Mutating a Minibinder Against a Thioredoxin-like Fold Protein

The target was a thioredoxin-like fold domain-containing protein from Candidatus Marsarchaeota G2 archaeon BE_D.

Target sequence: MVASNGAKLYYFGIPSGYEFRSLLDDIVDVSKNTTRLPEEVRAQIRGIGDPVHIKVFVTPTCPYCPRAVRTAHQFALENPNIRADMIEALEFPELAQQYNVMAVPKVVINESTEFEGALPENVFAESVVSALS

Starting binder sequence: SNWRMLADVLRENDANPLVVVDMLGTAFGISPRDVRRMRRFFARHGLDVLTEMIAEELGDDDDLEGASERIMRAFRRWRRRYRQ

Computed backbone of the complex, before any changes:
């Protein structure tokens, strides 16, 4: 457990460039123990009883990457079964190669479901549920 | 600077200083033992002292390479400043 409230938010690599804003917003959400997710999405995510591991591959210069990181970290804040990792692809090139990261943000859920791009929160949540089927 | 913006936002939101310490440790790879030392210190001295340290010691340089070392150097200096 890394965050003080037990939430499984991780940063692999320095959250530089656009990701510094992700860090700032994460600290506020964890400190208040609340997210800005729509209530329907919160309810869906809180209902997940299975282990979920979300990897979000980013680079510091990617302006859309914070949206994906922030959504994943908010899911982890809402549900202790969810772990969400920001992974800076240039610092971890072997890991990025393992997951065939060709564009960022790239999201990988439970080694099985993946997508590229900063999807809307409800679509992201649907992908998490899909990964469990 | 990014660090001064962080300090300002933390004050504006009355952030929990122990959450801040934990999250900085996670983001910049500070050892669990050093995080515990910072938690103890900032539990006693509060958010104002933490945000002052961030702004004064880190706010001049937004280079995040070596941020863990810079944070720990800042913390050691602040610990000396408030030593009984």
């Amino acid at each position: 457990m890394v965050a003080s409230n037990g939430a499984k938010l991780y940063y692999f690599g320095i959250p530089s460039g656009y990701e510094f804003r992700s860090l700032l917003d994460d600290i506020v959400d964890v400190s208040k123990n609340t997210t800005r997710l729509p209530e329907e999405v919160r309810a869906q995510i809180r209902g997940i009883g299975d282990p979920v591991h979300i990897k979000v591959f980013v680079t510091p210069t990617c302006p859309y990457c914070p949206r994906a990181v922030r959504t994943a970290h908010q899911f982890a804040l809402e549900n202790p079964n969810i772990r969400a990792d920001m992974i800076e692809a240039l610092e971890f090139p072997e890991l990025a190669q393992q997951y065939n990261v060709m564009a960022v943000p790239k999201v990988v859920i439970n080694e099985s479901t993946e997508f590229e791009g900063a999807l809307p929160e409800n679509v992201f949540a649907e992908s998490v549920v899909s990964a469990l089927s | 600077s990014n660090w001064r913006m962080l300090a300002d936002v933390l004050r504006e939101n009355d952030a929990n200083p122990l959450v801040v310490v934990d999250m900085l440790g996670t983001a910049f790879g500070i050892s669990p033992r050093d995080v515990r030392r910072m938690r103890r210190f900032f539990a006693r001295h509060g958010l104002d002292v933490l945000t002052e340290m961030i702004a004064e010691e880190l706010g001049d340089d937004d280079d995040l390479e070596g941020a863990s070392e810079r944070i720990m150097r800042a913390f050691r200096r602040w610990r000396r400043r408030y030593r009984q």

All structures and effects on binding described here were computed predictions, not laboratory measurements.

The first step introduced T26N into the binder's second helix. Provided this mutation was present, the binder's hold on the target was predicted to tighten. Threonine had simply rested against target Y11. Asparagine kept that contact, reached target V2 and formed a hydrogen bond to the backbone of target L9, which lies in a strand. An amide can pair with exposed backbone groups much as a neighboring strand would, and this probably contributed to the gain. The mutant became the incumbent, the design on which further mutations were made.

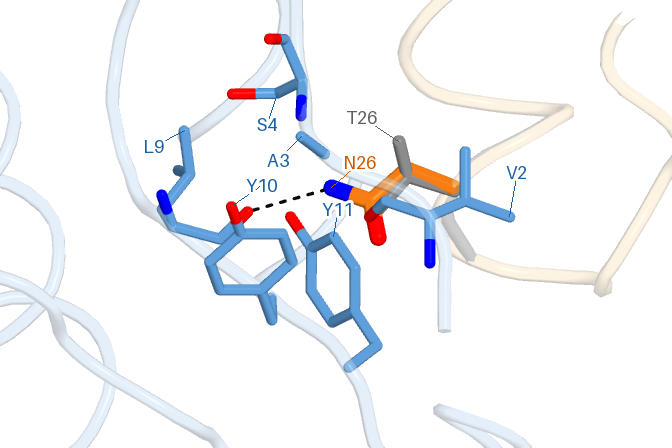
T26N near target V2, L9 and Y11, with the old side chain in gray, the new one in orange and target residues in blue. Here and below, any dashes link polar atoms that lie close in one sampled model; the discussion ignores those that don't recur across predictions.

Step 2 combined N2D, in the first helix, with A15V, in the following loop. In the prediction, this mutant looked like a wash. Aspartate lay against target F20 as asparagine had, while valine made fuller contact with target S31, which alanine had only grazed. Elsewhere, binder W3, L10 and N13 lost their packing with target F20, I27 and K32, respectively. Gains and losses may have offset each other, and neither mutation was kept.

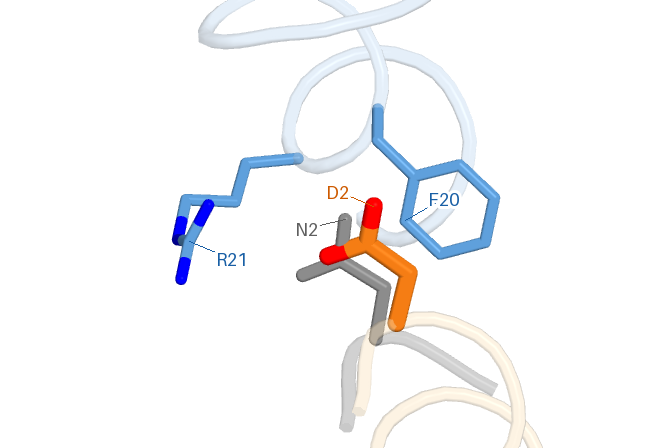
N2D beside target F20 and R21.

Step 3 made N26Q and A27L in the second helix. Predicted affinity following these mutations turned out far lower. Glutamine, one methylene longer than asparagine, bonded to the backbone of target A3 instead of L9 and lost touch with target Y11. Leucine retained alanine's contacts with target Y11, P15 and L23 and added M1. Binder L10 and N13 also parted from target I27 and K32. A misplaced amide or crowding at position 27 could have been responsible, but the two were not separated. Both were discarded.

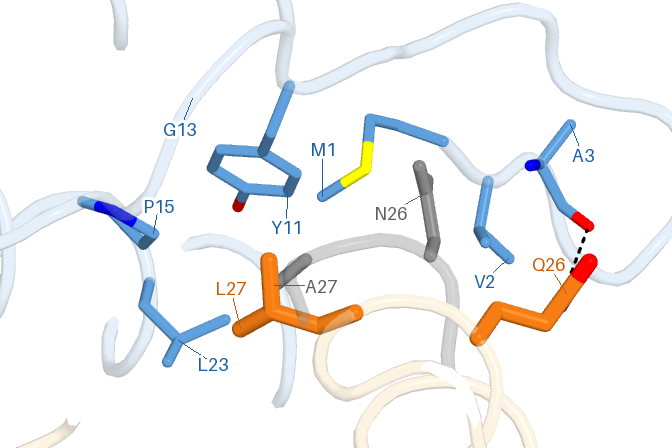
A27L and N26Q among target M1, V2, A3, Y11, P15 and L23.

Step 4 placed L64Y and E65Y in a binder loop. Against the incumbent, modelled binding was weaker. Leucine had nestled among target I14, S16 and F20, whereas tyrosine kept only S16 and F20. Position 65 went from brushing target I14 to having no lasting contact. Binder N26 also shifted, touching target M1 but losing Y11 and its bond to L9. The bulky rings may have disturbed how the binder sat, and the pair was dropped.

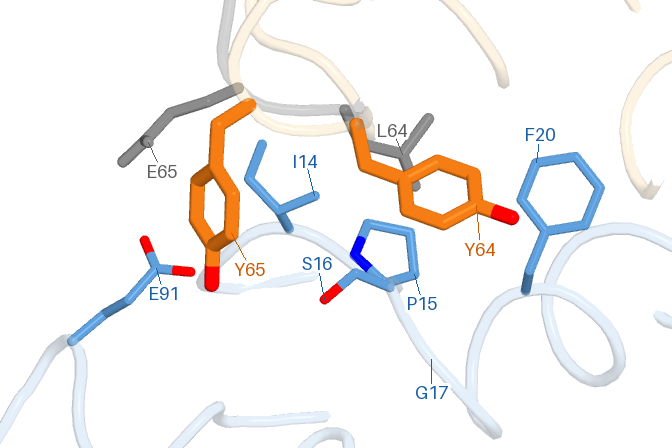
L64Y and E65Y near target I14, S16 and F20.

Step 5 tested L64F alone. Its predicted effect on binding was unfavorable. Phenylalanine touched target I14, S16 and F20 just as leucine had, so the contacts did not explain the decline. Together with the tyrosine variant, it suggested that this site accommodated a branched aliphatic side chain better than a rigid ring. L64 was retained.

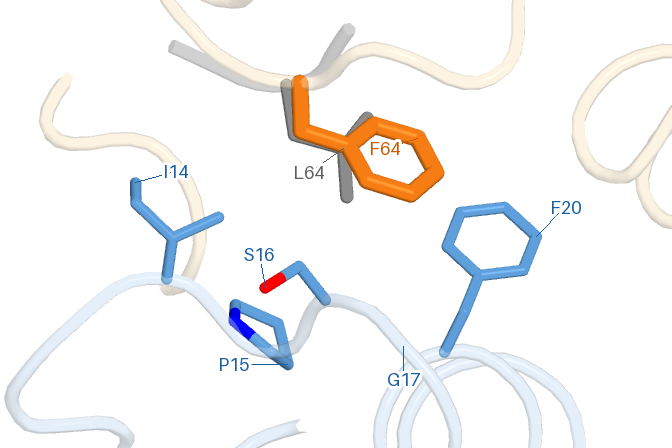
L64F beside target I14, S16 and F20.

Step 6 introduced M23Q in the second helix. With this mutation present, the binder's hold was predicted to loosen greatly. Methionine had spanned target Y11, on a strand, and D26, I27 and V30, on a helix. Glutamine kept only I27. Binder D22 gained contact with target S4, while binder L10 lost target I27. Although similar to methionine in size, glutamine is polar, and this largely hydrophobic patch probably offered its amide little in return for shedding water. The incumbent stood.

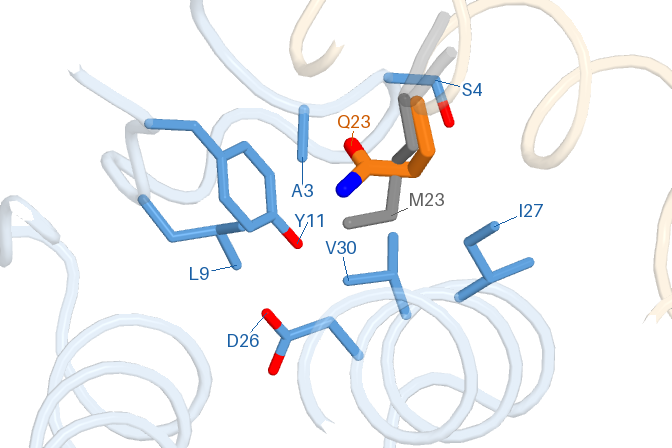
M23Q among target Y11, D26, I27 and V30.

Step 7 paired A15V in the loop with V20A in the second helix. This mutant looked like an improvement in the model. V15 now pressed against target I27 as well as S31, while position 20 only skimmed I27 before and after. The gain came even though binder W3 and L10 lost contact with target F20 and I27, and binder N13 lost its hydrogen bond to target K32.

Since A15V had brought no net benefit alongside N2D, the smaller residue at position 20 may have let valine settle against I27. Neither mutation was tested alone, however, so the credit belonged to the pair. Both joined T26N in the new incumbent.

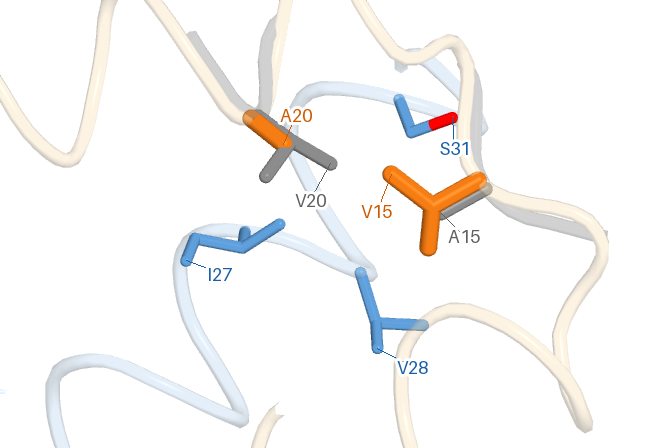
A15V and V20A near target I27, V28 and S31.

Step 8 made N16D in the loop before the second helix. Computed affinity following this mutation was essentially unchanged. Both residues formed a hydrogen bond to target S31 through their own backbone, an interaction that need not depend on whether the side chain is an amide or an acid. The mutation was not adopted.

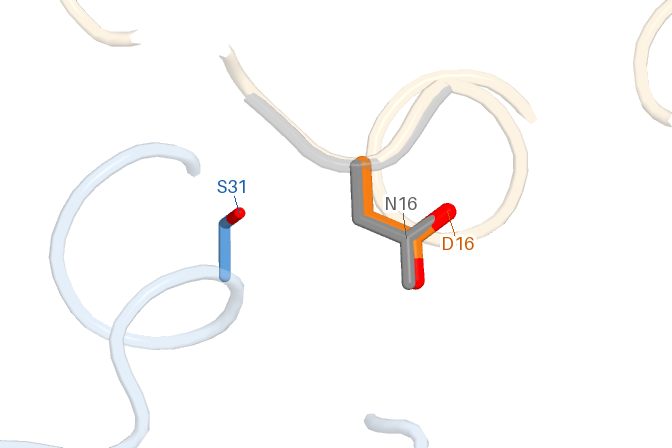
N16D beside target S31.

Step 9 made W78A in the fifth helix. Compared with the incumbent, predicted binding was about equivalent. Neither residue had a stable contact with the target, which probably explained why removing so large a side chain mattered so little to the interface. W78 stayed.

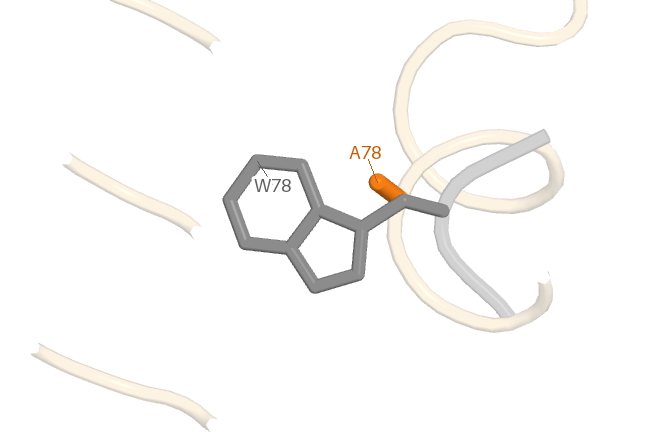
W78A, with no target residue close enough to be drawn.

Step 10 combined N2Y in the first helix with M23L in the second. Their joint effect on binding was predicted to be negligible. Tyrosine preserved the contact with target F20 and added a hydrogen bond to the backbone of target G17. Leucine held target D26, I27 and V30 but gave up L9 and Y11, which methionine reached in this incumbent. Binder V15 also slipped off target S31. The exchange brought no net benefit, and neither mutation was carried forward.

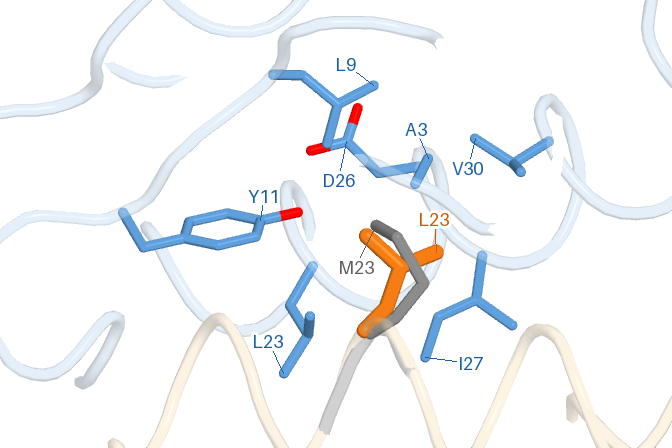
M23L among target L9, Y11, D26, I27 and V30.

Step 11 introduced L58F in the fourth helix. With phenylalanine in place, the binder's grip was expected to stay much the same. Neither side chain engaged the target consistently, so the added hydrophobic surface apparently had no partner there. The incumbent was left as it was.

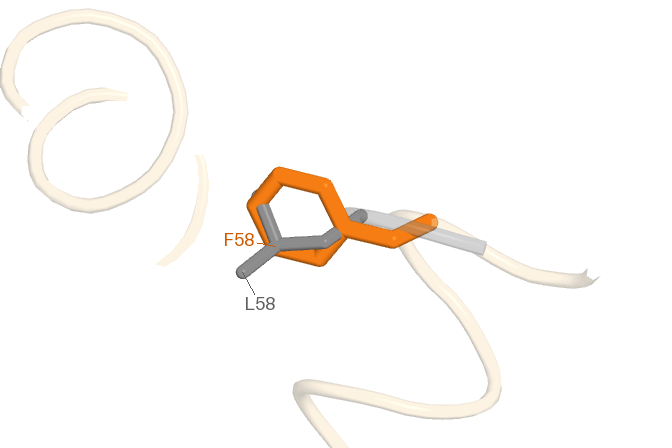
L58F, with no target residue within drawing range.

Step 12 brought together N16D and M23L. As modelled, the double mutant looked no better and no worse. D16 maintained the backbone bond to target S31, and the new leucine touched target L9, D26 and I27 but lost Y11 and V30. Binder N13 regained its hydrogen bond to target K32, while binder N26 lost its bond to target L9, a sign that this bond alone was not indispensable. The pair was set aside.

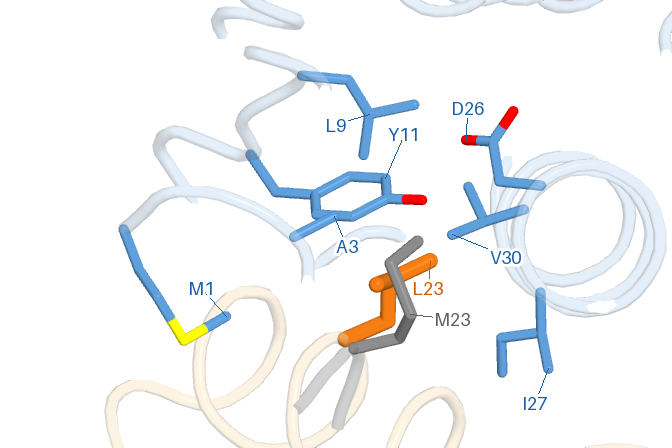
M23L near target L9, Y11, D26, I27 and V30.

Step 13 made L6E in the first helix and D22K in the second. Predicted affinity following these mutations came out lower. L6 had covered target F20 and L24, whereas glutamate left both and formed a salt bridge with target R21. Lysine lost the contact that D22 had made with target S4. Binder W3 and L10 picked up hydrophobic contacts, but binder N2, M5 and M23 lost target F20, L24 and Y11, respectively. A salt bridge near solvent often repays less than a buried leucine, which may have applied here, although D22K could have shared the blame. Both were rejected.

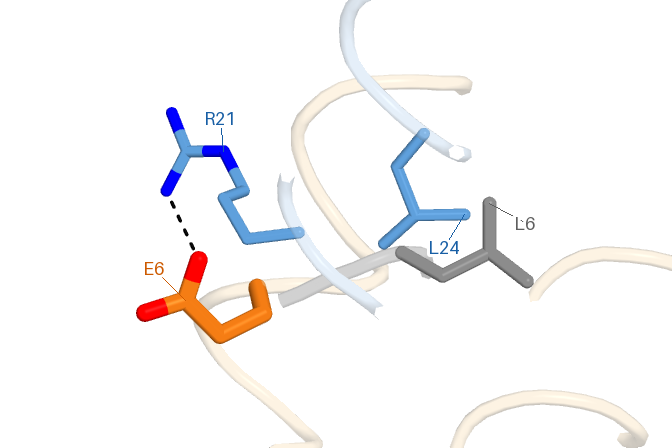
L6E near target R21 and L24, with the old binder laid onto the new pose.

Step 14 tested N2Y alone. Set against the incumbent, it was predicted to bind about equally well. Tyrosine again lay on target F20 and added the hydrogen bond to the backbone of target G17. At the tip of the binder's helix, such a bond may merely have replaced one with water. N2 remained.

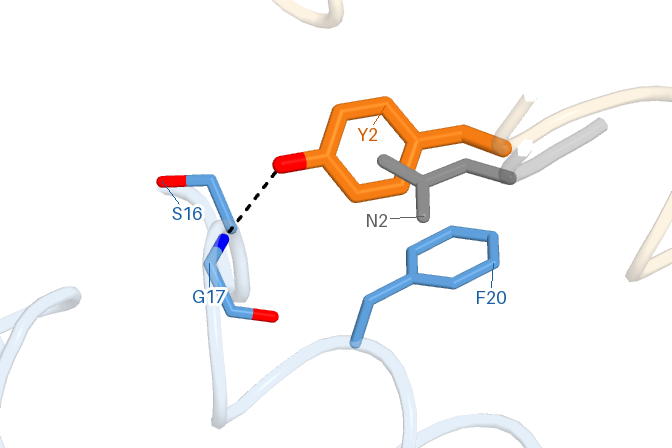
N2Y beside target S16, G17 and F20.

Step 15 combined N2Y with N16D. The computed effect on binding was close to nil. Y2 kept target F20 and bonded to target G17, and D16 preserved the backbone bond to target S31. Each mutation behaved as it had alone, with no sign of cooperation, and neither was retained.

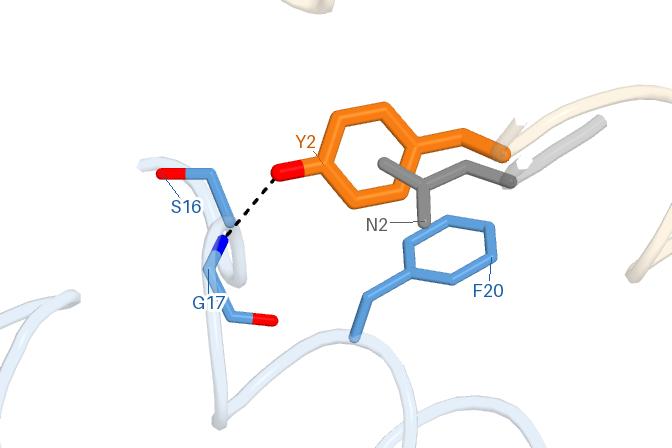
N2Y near target G17 and F20.

Step 16 paired M23L with H45L in the third helix. With both present, the binder's hold was predicted to remain about level. Leucine at position 23 exchanged target Y11 for A3 while keeping L9, D26, I27 and V30, and binder D22 gained a hydrogen bond to the backbone of target S4. Position 45 had no persistent target contact in either form. The hydrophobic patch apparently stayed adequately covered, and the incumbent continued.

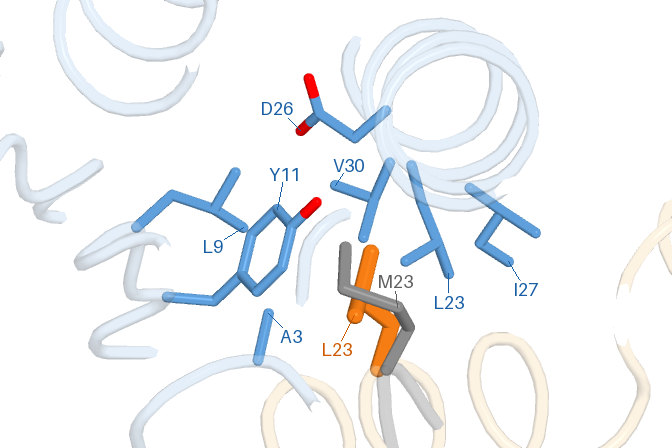
M23L among target A3, L9, Y11, D26, I27 and V30.

Step 17 isolated M23L. This mutant looked like an even trade in the prediction. Leucine retained target D26, I27 and V30 but lost L9 and Y11. Because leucine could give up Y11 without penalty, the large decline with glutamine probably owed more to polarity than to the loss of that particular contact. Methionine was kept.

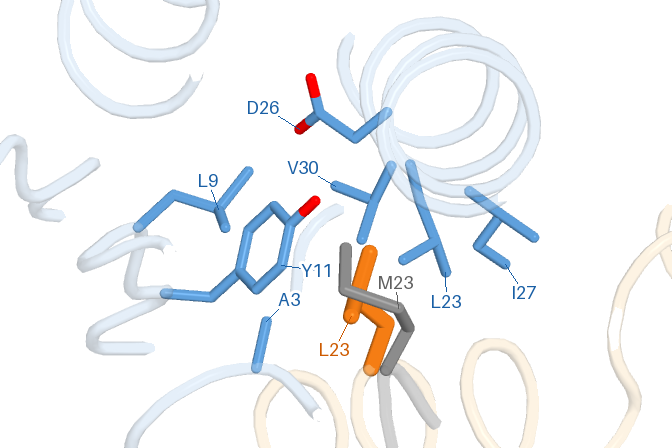
M23L beside target L9, Y11, D26, I27 and V30.

Step 18 made R37M in the third helix. Modelled affinity following this mutation showed little change. Neither side chain made lasting contact with the target, and the lost positive charge appeared unimportant to the interface. The mutation was not taken up.

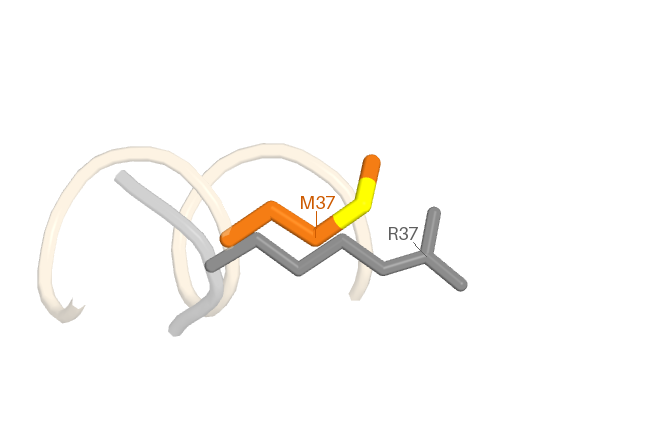
R37M, with no target residue near enough to be shown.

Step 19 combined L6E in the first helix with N26F in the second. Relative to the incumbent, predicted binding was weaker. Glutamate abandoned target F20 and only grazed R21 and L24, this time without a salt bridge. Phenylalanine lay against target M1, Y10 and Y11, but its ring could not reproduce asparagine's hydrogen bonds to the backbone of L9 and Y11. As in step 13, binder L10 gained target L24 and I27 while binder N2, M5 and M23 lost contacts, suggesting that L6E unsettled the interface. Binder N13 also recovered its bond to target K32. Either mutation could have caused the decline, and both were discarded.

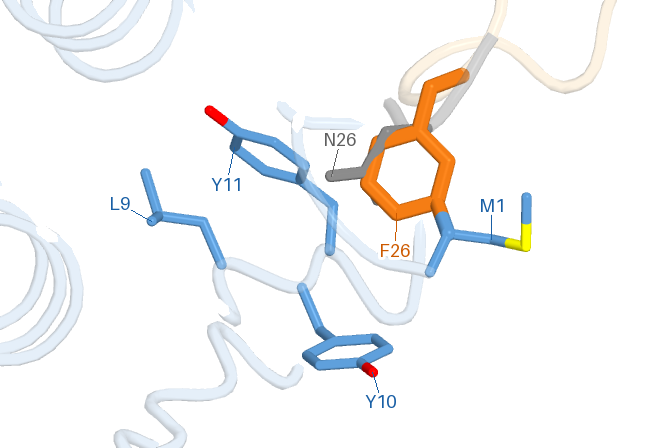
N26F among target M1, L9, Y10 and Y11.

The best design overall was the incumbent from step 7, carrying A15V, V20A and T26N. It was predicted to bind better than the starting design, and its interface was modelled with confidence.

Final binder sequence: SNWRMLADVLRENDVNPLVAVDMLGNAFGISPRDVRRMRRFFARHGLDVLTEMIAEELGDDDDLEGASERIMRAFRRWRRRYRQ

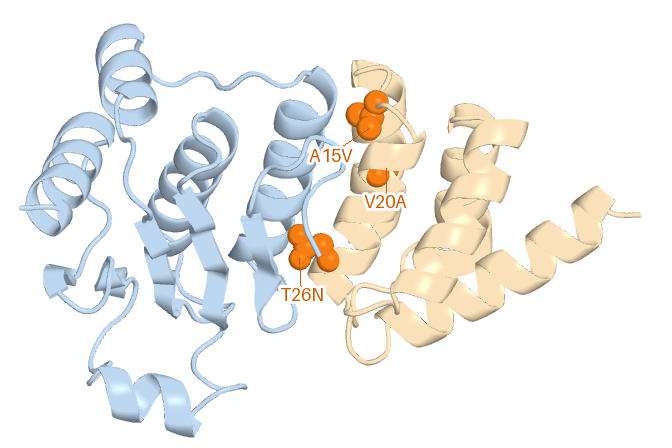
The whole final complex, with the target in pale blue, the binder in pale orange and side chains that differ from the start as orange spheres.

Taken together, the predictions favored nonpolar side chains along the target helix running from F20 to K32, and a short amide at the neighboring strand. Binder position 23 suited methionine or leucine against target D26, I27 and V30. At position 26, asparagine outperformed threonine and could bond to the backbone of target L9 and Y11. Leucine was favored at position 64, among target I14, S16 and F20, and apparently at position 6, over target F20 and L24. Valine at 15 was favored together with alanine at 20, near target I27. Binder M5, V19, A27 and F28 supplied further nonpolar contacts, although none was tested alone.

The predictions argued most directly against glutamine at binder position 23 and an aromatic ring at 64. Glutamate at 6, lysine at 22, glutamine or phenylalanine at 26 and leucine at 27 were also suspect, but appeared only in double mutants. The changes tried at positions 2 and 16, and away from the interface at 37, 45, 58 and 78, offered no predicted gain. An extra hydrogen bond or salt bridge did not by itself mark a better design, and the predictions favored adding polar contacts only where the hydrophobic fit was preserved.